Design review of a nanobody against a stress responsive A/B barrel domain

The target was a stress responsive A/B barrel domain from Alcaligenaceae.

Target sequence: MIIHMVLFKFEEPVTADFEETVEYHCEQIRQHCEGVILFDLKKNFSDRAGGFVYALSSIFKDVESLEKYQPHPVHEELKKYLNNFPGQRVVYDGELGADSLVTPL

Starting nanobody: QVQLVEYGGGSVQAGGYLRLSCVASGSTDRIGTMGWYRQAPGKERELVASIIDSGRKYYADSVKGRFTISRDNAKNTVYLQMNSLKPEDTAVYYCAALKKKSSGEIYWGQGTQVTVSS

The two are predicted to dock like this:
Amino acid sequence: MIIHMVLFKFEEPVTADFEETVEYHCEQIRQHCEGVILFDLKKNFSDRAGGFVYALSSIFKDVESLEKYQPHPVHEELKKYLNNFPGQRVVYDGELGADSLVTPL
Amino acid sequence: QVQLVEYGGGSVQAGGYLRLSCVASGSTDRIGTMGWYRQAPGKERELVASIIDSGRKYYADSVKGRFTISRDNAKNTVYLQMNSLKPEDTAVYYCAALKKKSSGEIYWGQGTQVTVSS
């Protein structure tokens, strides 16, 4: 399994419809991309966020699934939307063993 | 394997209304999203509205409050109610469908012309 995370720091505050619009895009990705186990983009509520106010959290079945996601039209639409909000991104890509799952939710 | 056929295009005066429909046939199980794109001459095809099988909807900013998308899953049909039409809405409107858990192939209709005159 592959974990893919992106932390977002925006130069300006997001618009009032940002969270609703992002949820539409996340739902598109969850429904249409193969091998997506988890995909969310949510507000960072940590008081140690360092100005990174949102985070994308995702888990892909394997590297092939992550690679198919990259050019997928529903991902391209999310990227197009997010490009309206300039700022900094920090990306983490890592391997996750199946043994990391302690208890089903 | 999915065929899409649009209905309801035509010409109307500014401030008027039109209702588009699109019927999907063929391998229609697993269609996750249906929607409408439009393309004016010399411009890129743009997403106008879409609806997920869960009922979540999306509208482009240029049509919010004027257009309403709806879906009848039993009939594999998507509708676009277009109210308060403007000359800027003049375009070829394309029905689109996307299957769940796919490589991202978009199925397209043939397009229907919408013309809004001043």

The site was largely helical, comprising a stretch of the target from E20 to H32 and a second patch around P73 and E77, flanked by loop residues D17, C33, E34 and H72. The binder met the first stretch with CDR1 and CDR2, while CDR3 lay along target Q31, H32, H72 and P73. Numbering is sequential along each chain, not by an antibody scheme.

Every structure and every gain, loss or tie described here was computed, not measured. Each candidate carried replacements in the binder and was compared with the baseline, the best design up to that point.

The first candidate combined S54L in CDR2 with L98K in CDR3. S54 had hydrogen-bonded to target E27, and L98 had rested against target H32. Predicted affinity was severely compromised, and the binder could not be placed reliably. Removing a hydroxyl beside an acid or putting a charge into a packing position could each have been responsible.

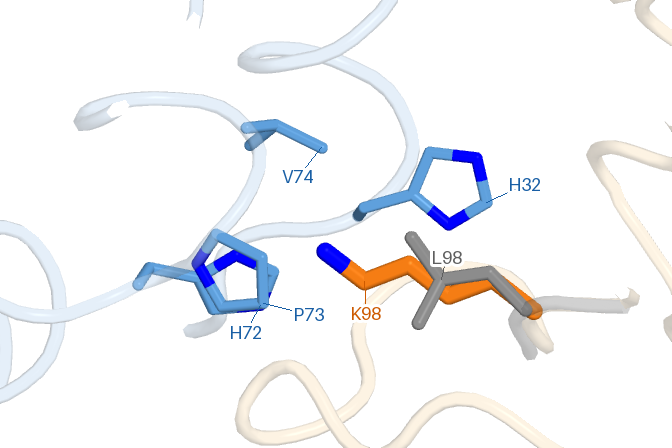
L98K overlaid on the earlier pose near target H32, H72, P73 and V74, with the old side chain gray, the new one orange and target residues blue. Dashes in these pictures mark polar contacts in a single prediction; a bond that most other predictions lack is treated as absent in the text.

The next paired D53T in CDR2 with S102N in CDR3. D53 had hydrogen-bonded to target Q31, and the S102 backbone to target H32 and H72. In silico, affinity improved, and this became the baseline. T53 only grazed Q31, but N102 kept the backbone bonds and added a side-chain bond to H72. Binder L47 and K100 also settled against target E77 and Q31, while K101 lost a backbone bond to H32. The longer reach of the amide may have helped, though the replacements were not tested separately.

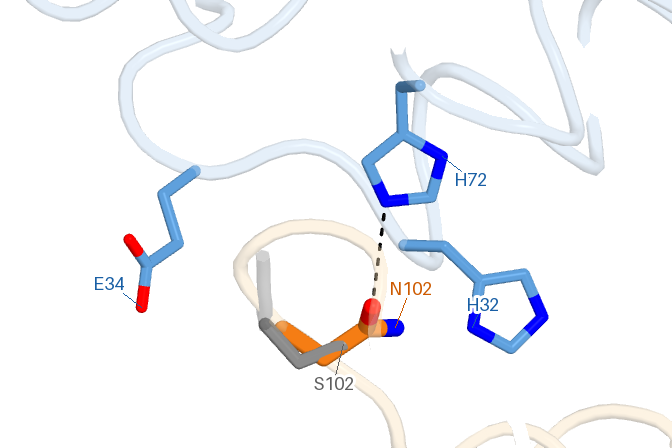
S102N beside target H32, E34 and H72.

G32L in CDR1 came with K100S in CDR3. Binder G32 had only brushed target Q31 and H32, and K100 had lain against Q31. When the pair was modeled, the complex was greatly destabilized and had no dependable arrangement. Leucine may not have fitted the space left by glycine, but the shortened side chain at 100 could also have mattered.

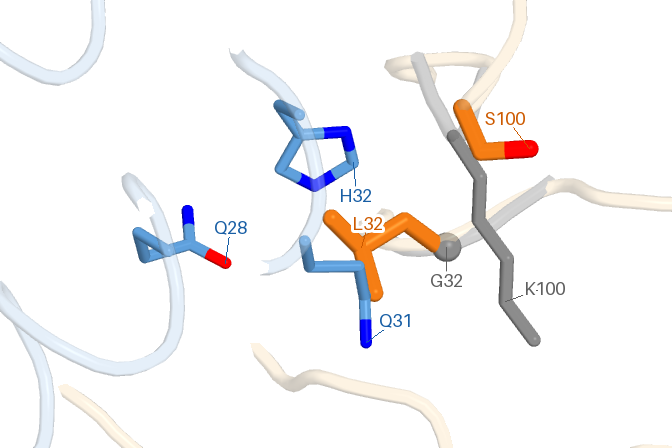
K100S and G32L overlaid on the earlier pose near target Q28, Q31 and H32.

S103N replaced a CDR3 serine in faint contact with target E34 and H72. Binding was predicted to be comparable, and the baseline stayed. The asparagine skimmed the same residues and target K68, suggesting a peripheral position with room for either polar side chain.

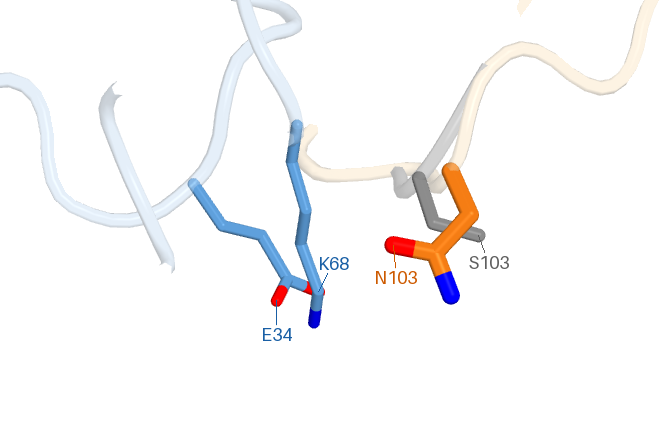
S103N beside target E34 and K68.

L98A shortened the leucine that rested on target H32. It made predicted binding much weaker, leaving no trustworthy pose. As a lone replacement, it implicated position 98 directly: a methyl group was probably too small to cover the histidine ring or support CDR3 over it.

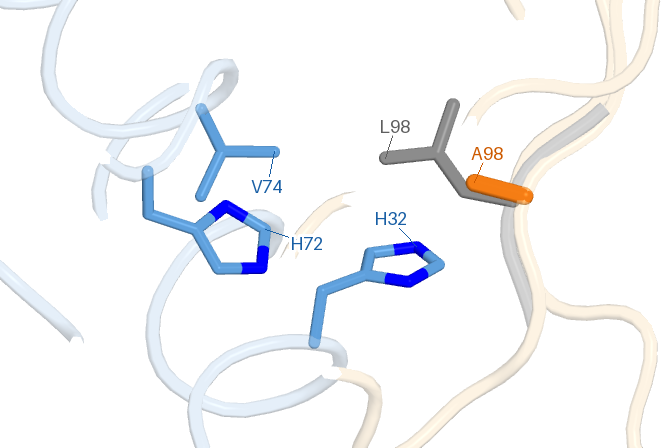
L98A with target H32, H72 and V74.

Another candidate joined G32L to L98P, changing the glycine near target Q31 and H32 and the leucine against H32. Predicted affinity was heavily compromised, and the binder's position was again uncertain. Proline removes a backbone NH and much of leucine's reach, which could have sufficed, so the effect of G32L remained unresolved.

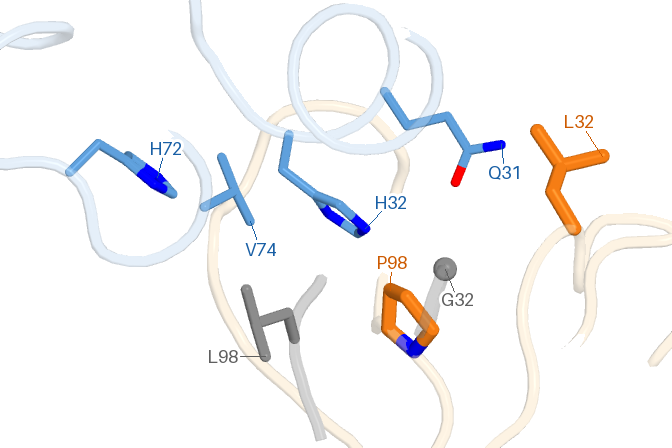
L98P and G32L with target Q31, H32, H72 and V74.

K100D reversed the charge of the lysine lying against target Q31. Computed affinity rose above the baseline's, and the replacement was carried forward. D100 hydrogen-bonded to Q31 and, through its backbone, to target H32, although binder K101 gave up a backbone bond to Q31. A short carboxylate that could accept a bond from the glutamine amide apparently suited this spot better than a long, flexible lysine.

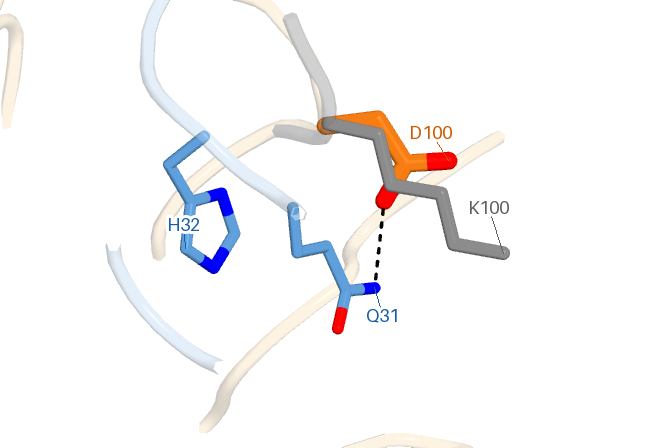
K100D beside target Q31 and H32.

S54L returned with I106A in CDR3. S54 had bonded to target E27, and I106 had sat against target P73. The modeled complex was strongly destabilized, with no convincing placement. Alanine plausibly gave up useful nonpolar contact with the proline ring, but S54L had also appeared in an earlier steep loss, so the blame could not be assigned.

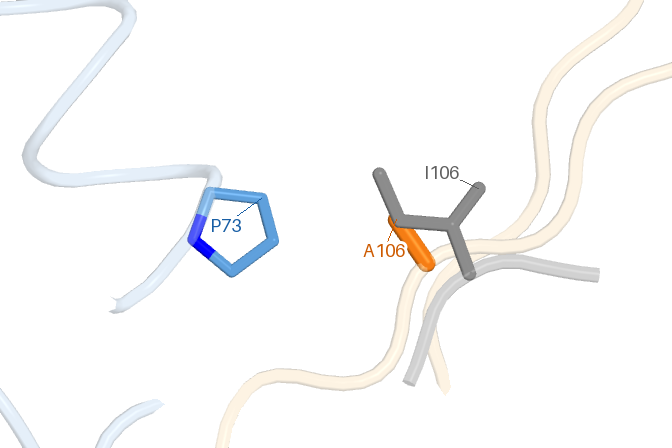
I106A beside target P73.

G104Q added a side chain where CDR3 passed lightly over target H72 and P73. Binding was expected to be far poorer. Q104 pressed against target K68 and H72, and binder K101 against H32, but I52 left target Q28, S54 lost its bond to E27, and D100 lost its backbone bond to H32. Glycine's small size or backbone freedom probably let the rest of the binder seat properly.

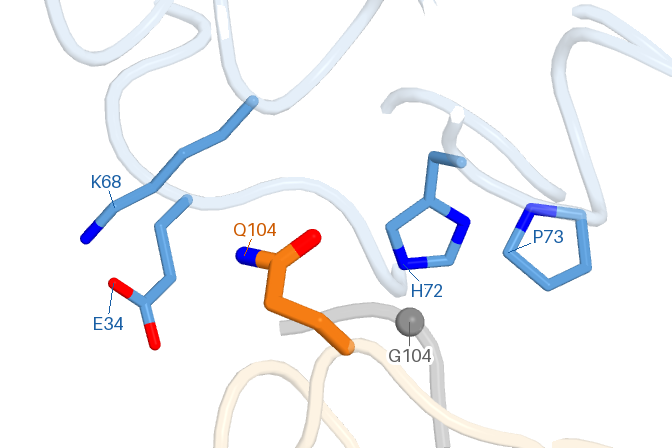
G104Q with target E34, K68, H72 and P73.

Y58H in CDR2 was combined with D100K. Y58 had lain against target T21 and Y24, and D100 had bonded to target Q31 and H32. The pair made predicted binding weaker. H58 reached only Y24, and K100 merely leaned on Q31. Binder K101 regained backbone bonds to Q31 and H32, but L47 lost target E77 and I52 lost Y24 and E27. Undoing the favorable K100D probably contributed, leaving the cost of the smaller ring unknown.

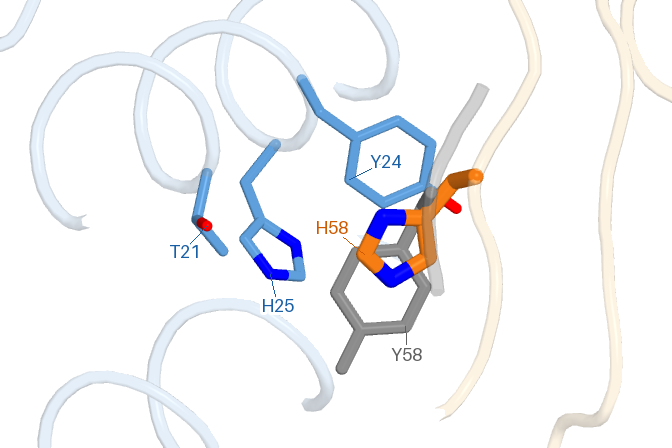
Y58H with target T21, Y24 and H25.

I52M in CDR2 was tried with N102D. I52 had nestled against target Y24, E27 and Q28, and N102 had bonded to target H32 and H72. Predicted affinity was compromised. M52 extended the packing to Q31, but D102 kept only its backbone bonds. Binder S54 lost its bond to E27 and D100 its backbone bond to H32, despite new bonds from T33 to H32 and R56 to target E20. A carboxylate near target E34 may have been unwelcome, though this pair alone could not show it.

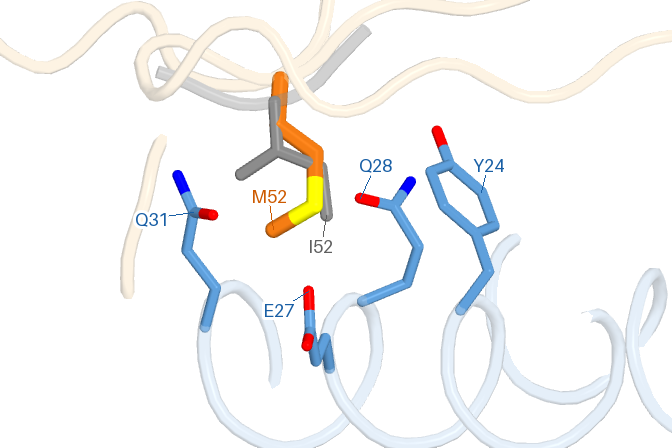
I52M, from the candidate with N102D, among target Y24, E27, Q28 and Q31.

I52M was then paired with L98I, changing the isoleucine against target Y24, E27 and Q28 and the leucine against H32. In silico, affinity improved, and both replacements entered the baseline. M52 traded Q28 for Q31, and I98 still covered H32. Flexible methionine may have fitted the helix face well, while isoleucine preserved the nonpolar bulk at 98, but neither earned separate credit. The result made N102D the likelier liability in the previous candidate. The bond from binder S54 to E27 disappeared here too, so it was evidently dispensable.

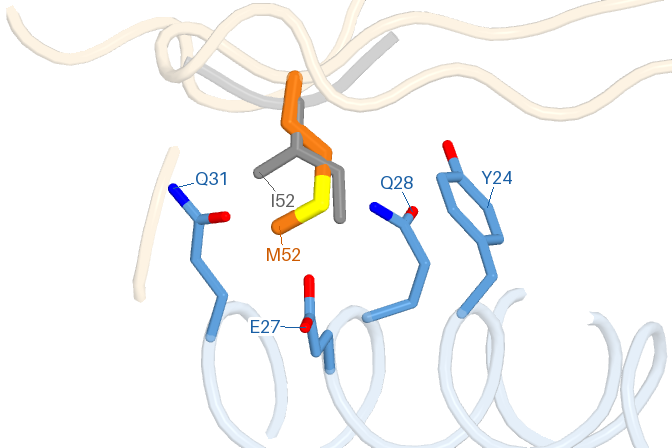
I52M, from the candidate with L98I, among target Y24, E27, Q28 and Q31.

D29S in CDR1 accompanied S103N. D29 had no lasting target contact, while S103 now bonded to target E34. The modeled complex was essentially unaffected, and neither replacement was kept. S29 stayed clear of the target, N103 bonded to target K68 instead, and binder K101 added a bond to the Q31 backbone. Exchanging one polar partner for another at the rim probably came out even.

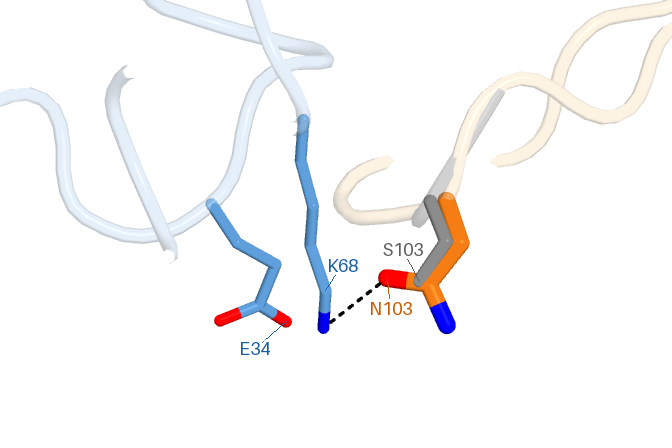
S103N, from the candidate with D29S, beside target E34 and K68.

K101Y replaced a CDR3 lysine that bonded to the backbone of target R30 and C33 and lay along Q31 and E34. Binding was predicted to be poorer. Y101 formed backbone bonds with Q31 and H32 and still touched Q31, but lost the other contacts, and binder D100 lost its backbone bond to H32. Lysine's ammonium group probably suited the carbonyls at the helix end, and the nearby acid, as a neutral ring could not.

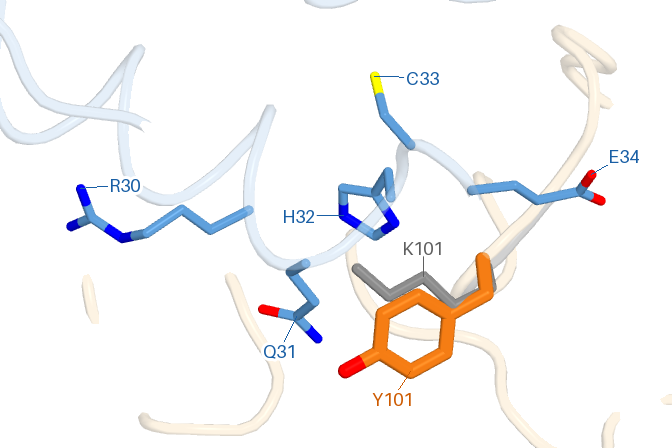
K101Y with target R30, Q31, H32, C33 and E34.

D100G and G104P changed the aspartate bonded to target Q31 and H32 and the glycine that skimmed H72 and P73. Together they made computed binding much weaker. G100 kept only the backbone bond to H32, and P104 made no lasting contact. Binder K99, K101 and N102 lost bonds to H32, C33 and H72, respectively. Such widespread losses suggested a reshaped CDR3, which either added freedom at 100 or rigidity at 104 could have caused.

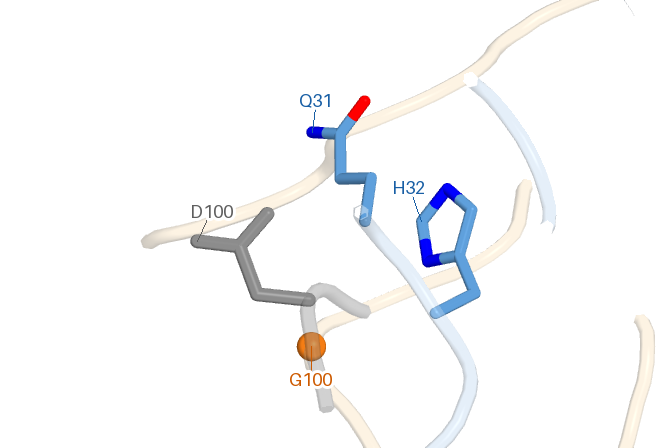
D100G with target Q31 and H32.

T33I replaced the CDR1 threonine that both bonded to and nestled against target Q28 and H32. Predicted affinity was severely compromised, and no reliable pose emerged. Isoleucine keeps threonine's branching but is larger and lacks the hydroxyl, so it probably crowded these polar residues while depriving them of a partner.

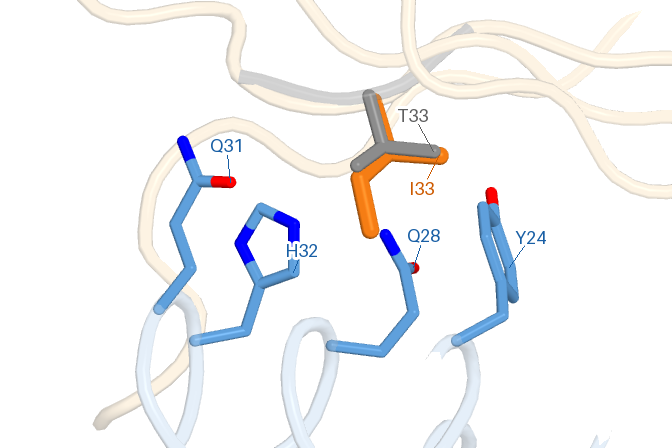
T33I overlaid on the earlier pose near target Y24, Q28, Q31 and H32.

R56T in CDR2 came with N102I. R56 had formed a salt bridge with target E27, lain against Y24 and bonded to the E20 backbone, while N102 had bonded to H32 and H72. Computed affinity fell far below the baseline's, and the binder could not be positioned with confidence. Threonine lacks arginine's charge and reach, and isoleucine's side chain cannot hydrogen-bond, so either loss might have explained it.

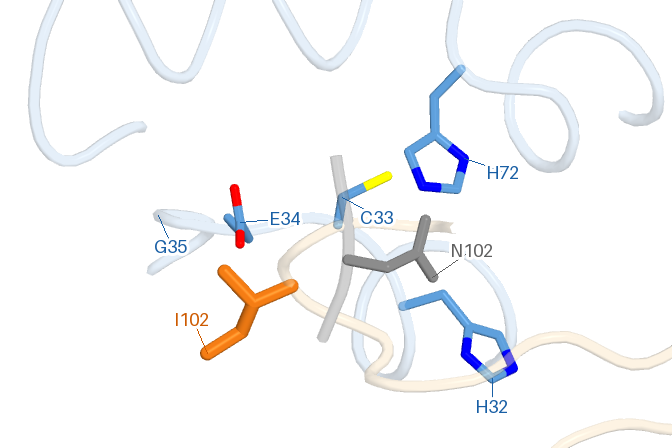
N102I overlaid on the earlier pose near target H32, C33, E34, G35 and H72.

D29S was also tried alone, at a position with no persistent target contact. The modeled complex was about as stable as before, and the baseline stood. S29 likewise stayed off the target, consistent with a position outside the interface. Binder R56 picked up a contact with target E23 to no evident benefit.

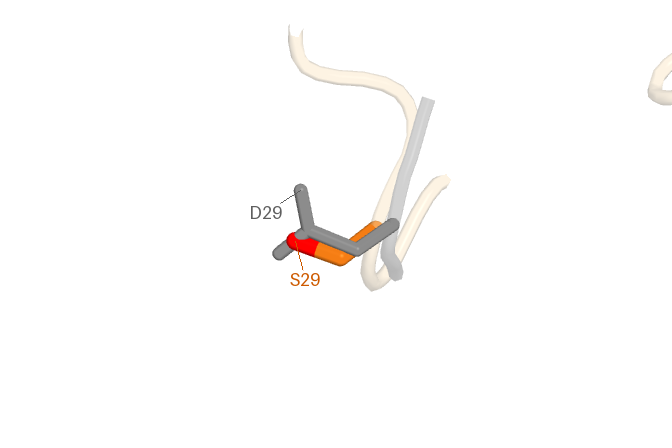
D29S, with no target residue near enough to be drawn.

K101N and N102E changed neighbors in CDR3. K101 had engaged target R30, Q31, C33 and E34, and N102 had bonded to H32 and H72. Binding was expected to be far poorer, and the model gave no dependable placement. Removing a positive charge and adding a negative one near target E34 could have caused repulsion, although the two effects were not separated.

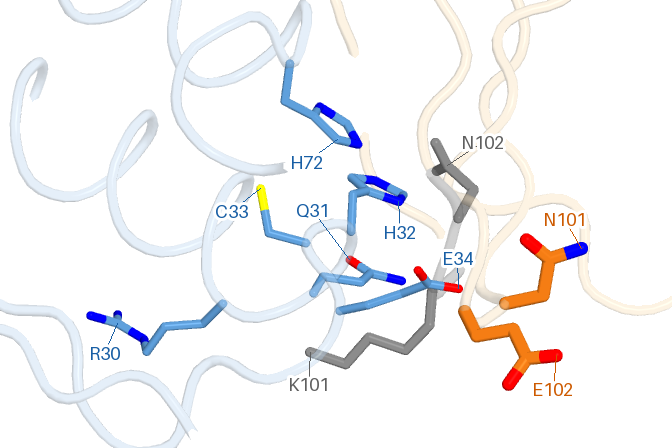
K101N and N102E overlaid on the earlier pose near target R30, Q31, H32, C33, E34 and H72.

The best design overall carried I52M, D53T, L98I, K100D and S102N. It was predicted to bind far better than the starting nanobody, with moderate confidence in the modeled interface.

Final nanobody: QVQLVEYGGGSVQAGGYLRLSCVASGSTDRIGTMGWYRQAPGKERELVASIMTSGRKYYADSVKGRFTISRDNAKNTVYLQMNSLKPEDTAVYYCAAIKDKNSGEIYWGQGTQVTVSS

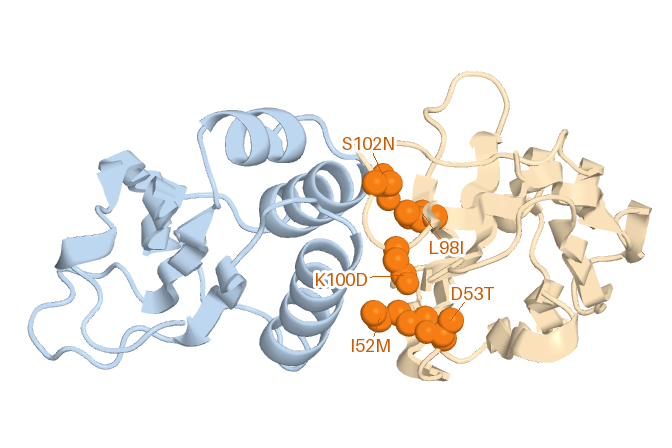
The whole final complex, with the target pale blue, the binder pale orange and the side chains that differ from the start as orange spheres.

The predictions favored a binder built around target Q28, Q31 and H32. Single replacements gave the clearest guidance: a small hydroxyl-bearing residue at binder 33 for Q28 and H32, leucine-sized nonpolar bulk at 98 over H32, aspartate at 100 for Q31, lysine at 101 for the backbone of R30 and C33, and glycine at 104 beside H72.

Evidence from paired replacements was less certain. It favored a neutral amide at binder 102 for target H72, methionine or isoleucine at 52 and tyrosine at 58 against Y24, arginine at 56 for E27, and isoleucine at 106 against P73. The framework contacts of binder Y37 and L47 with target E77, and of K64 with target D17, went untested, as did the like-charge approach of binder D61 to D17.

Binder positions 29 and 103 tolerated the polar alternatives tried. The predictions argued against shrinking 98, enlarging 104, removing the hydroxyl at 33 or the charge at 101, and, more tentatively, against an acid at 102 or leucine at 32 or 54. New contacts were of little predicted value when they came at the expense of the CDR3 hydrogen bonds around target H32.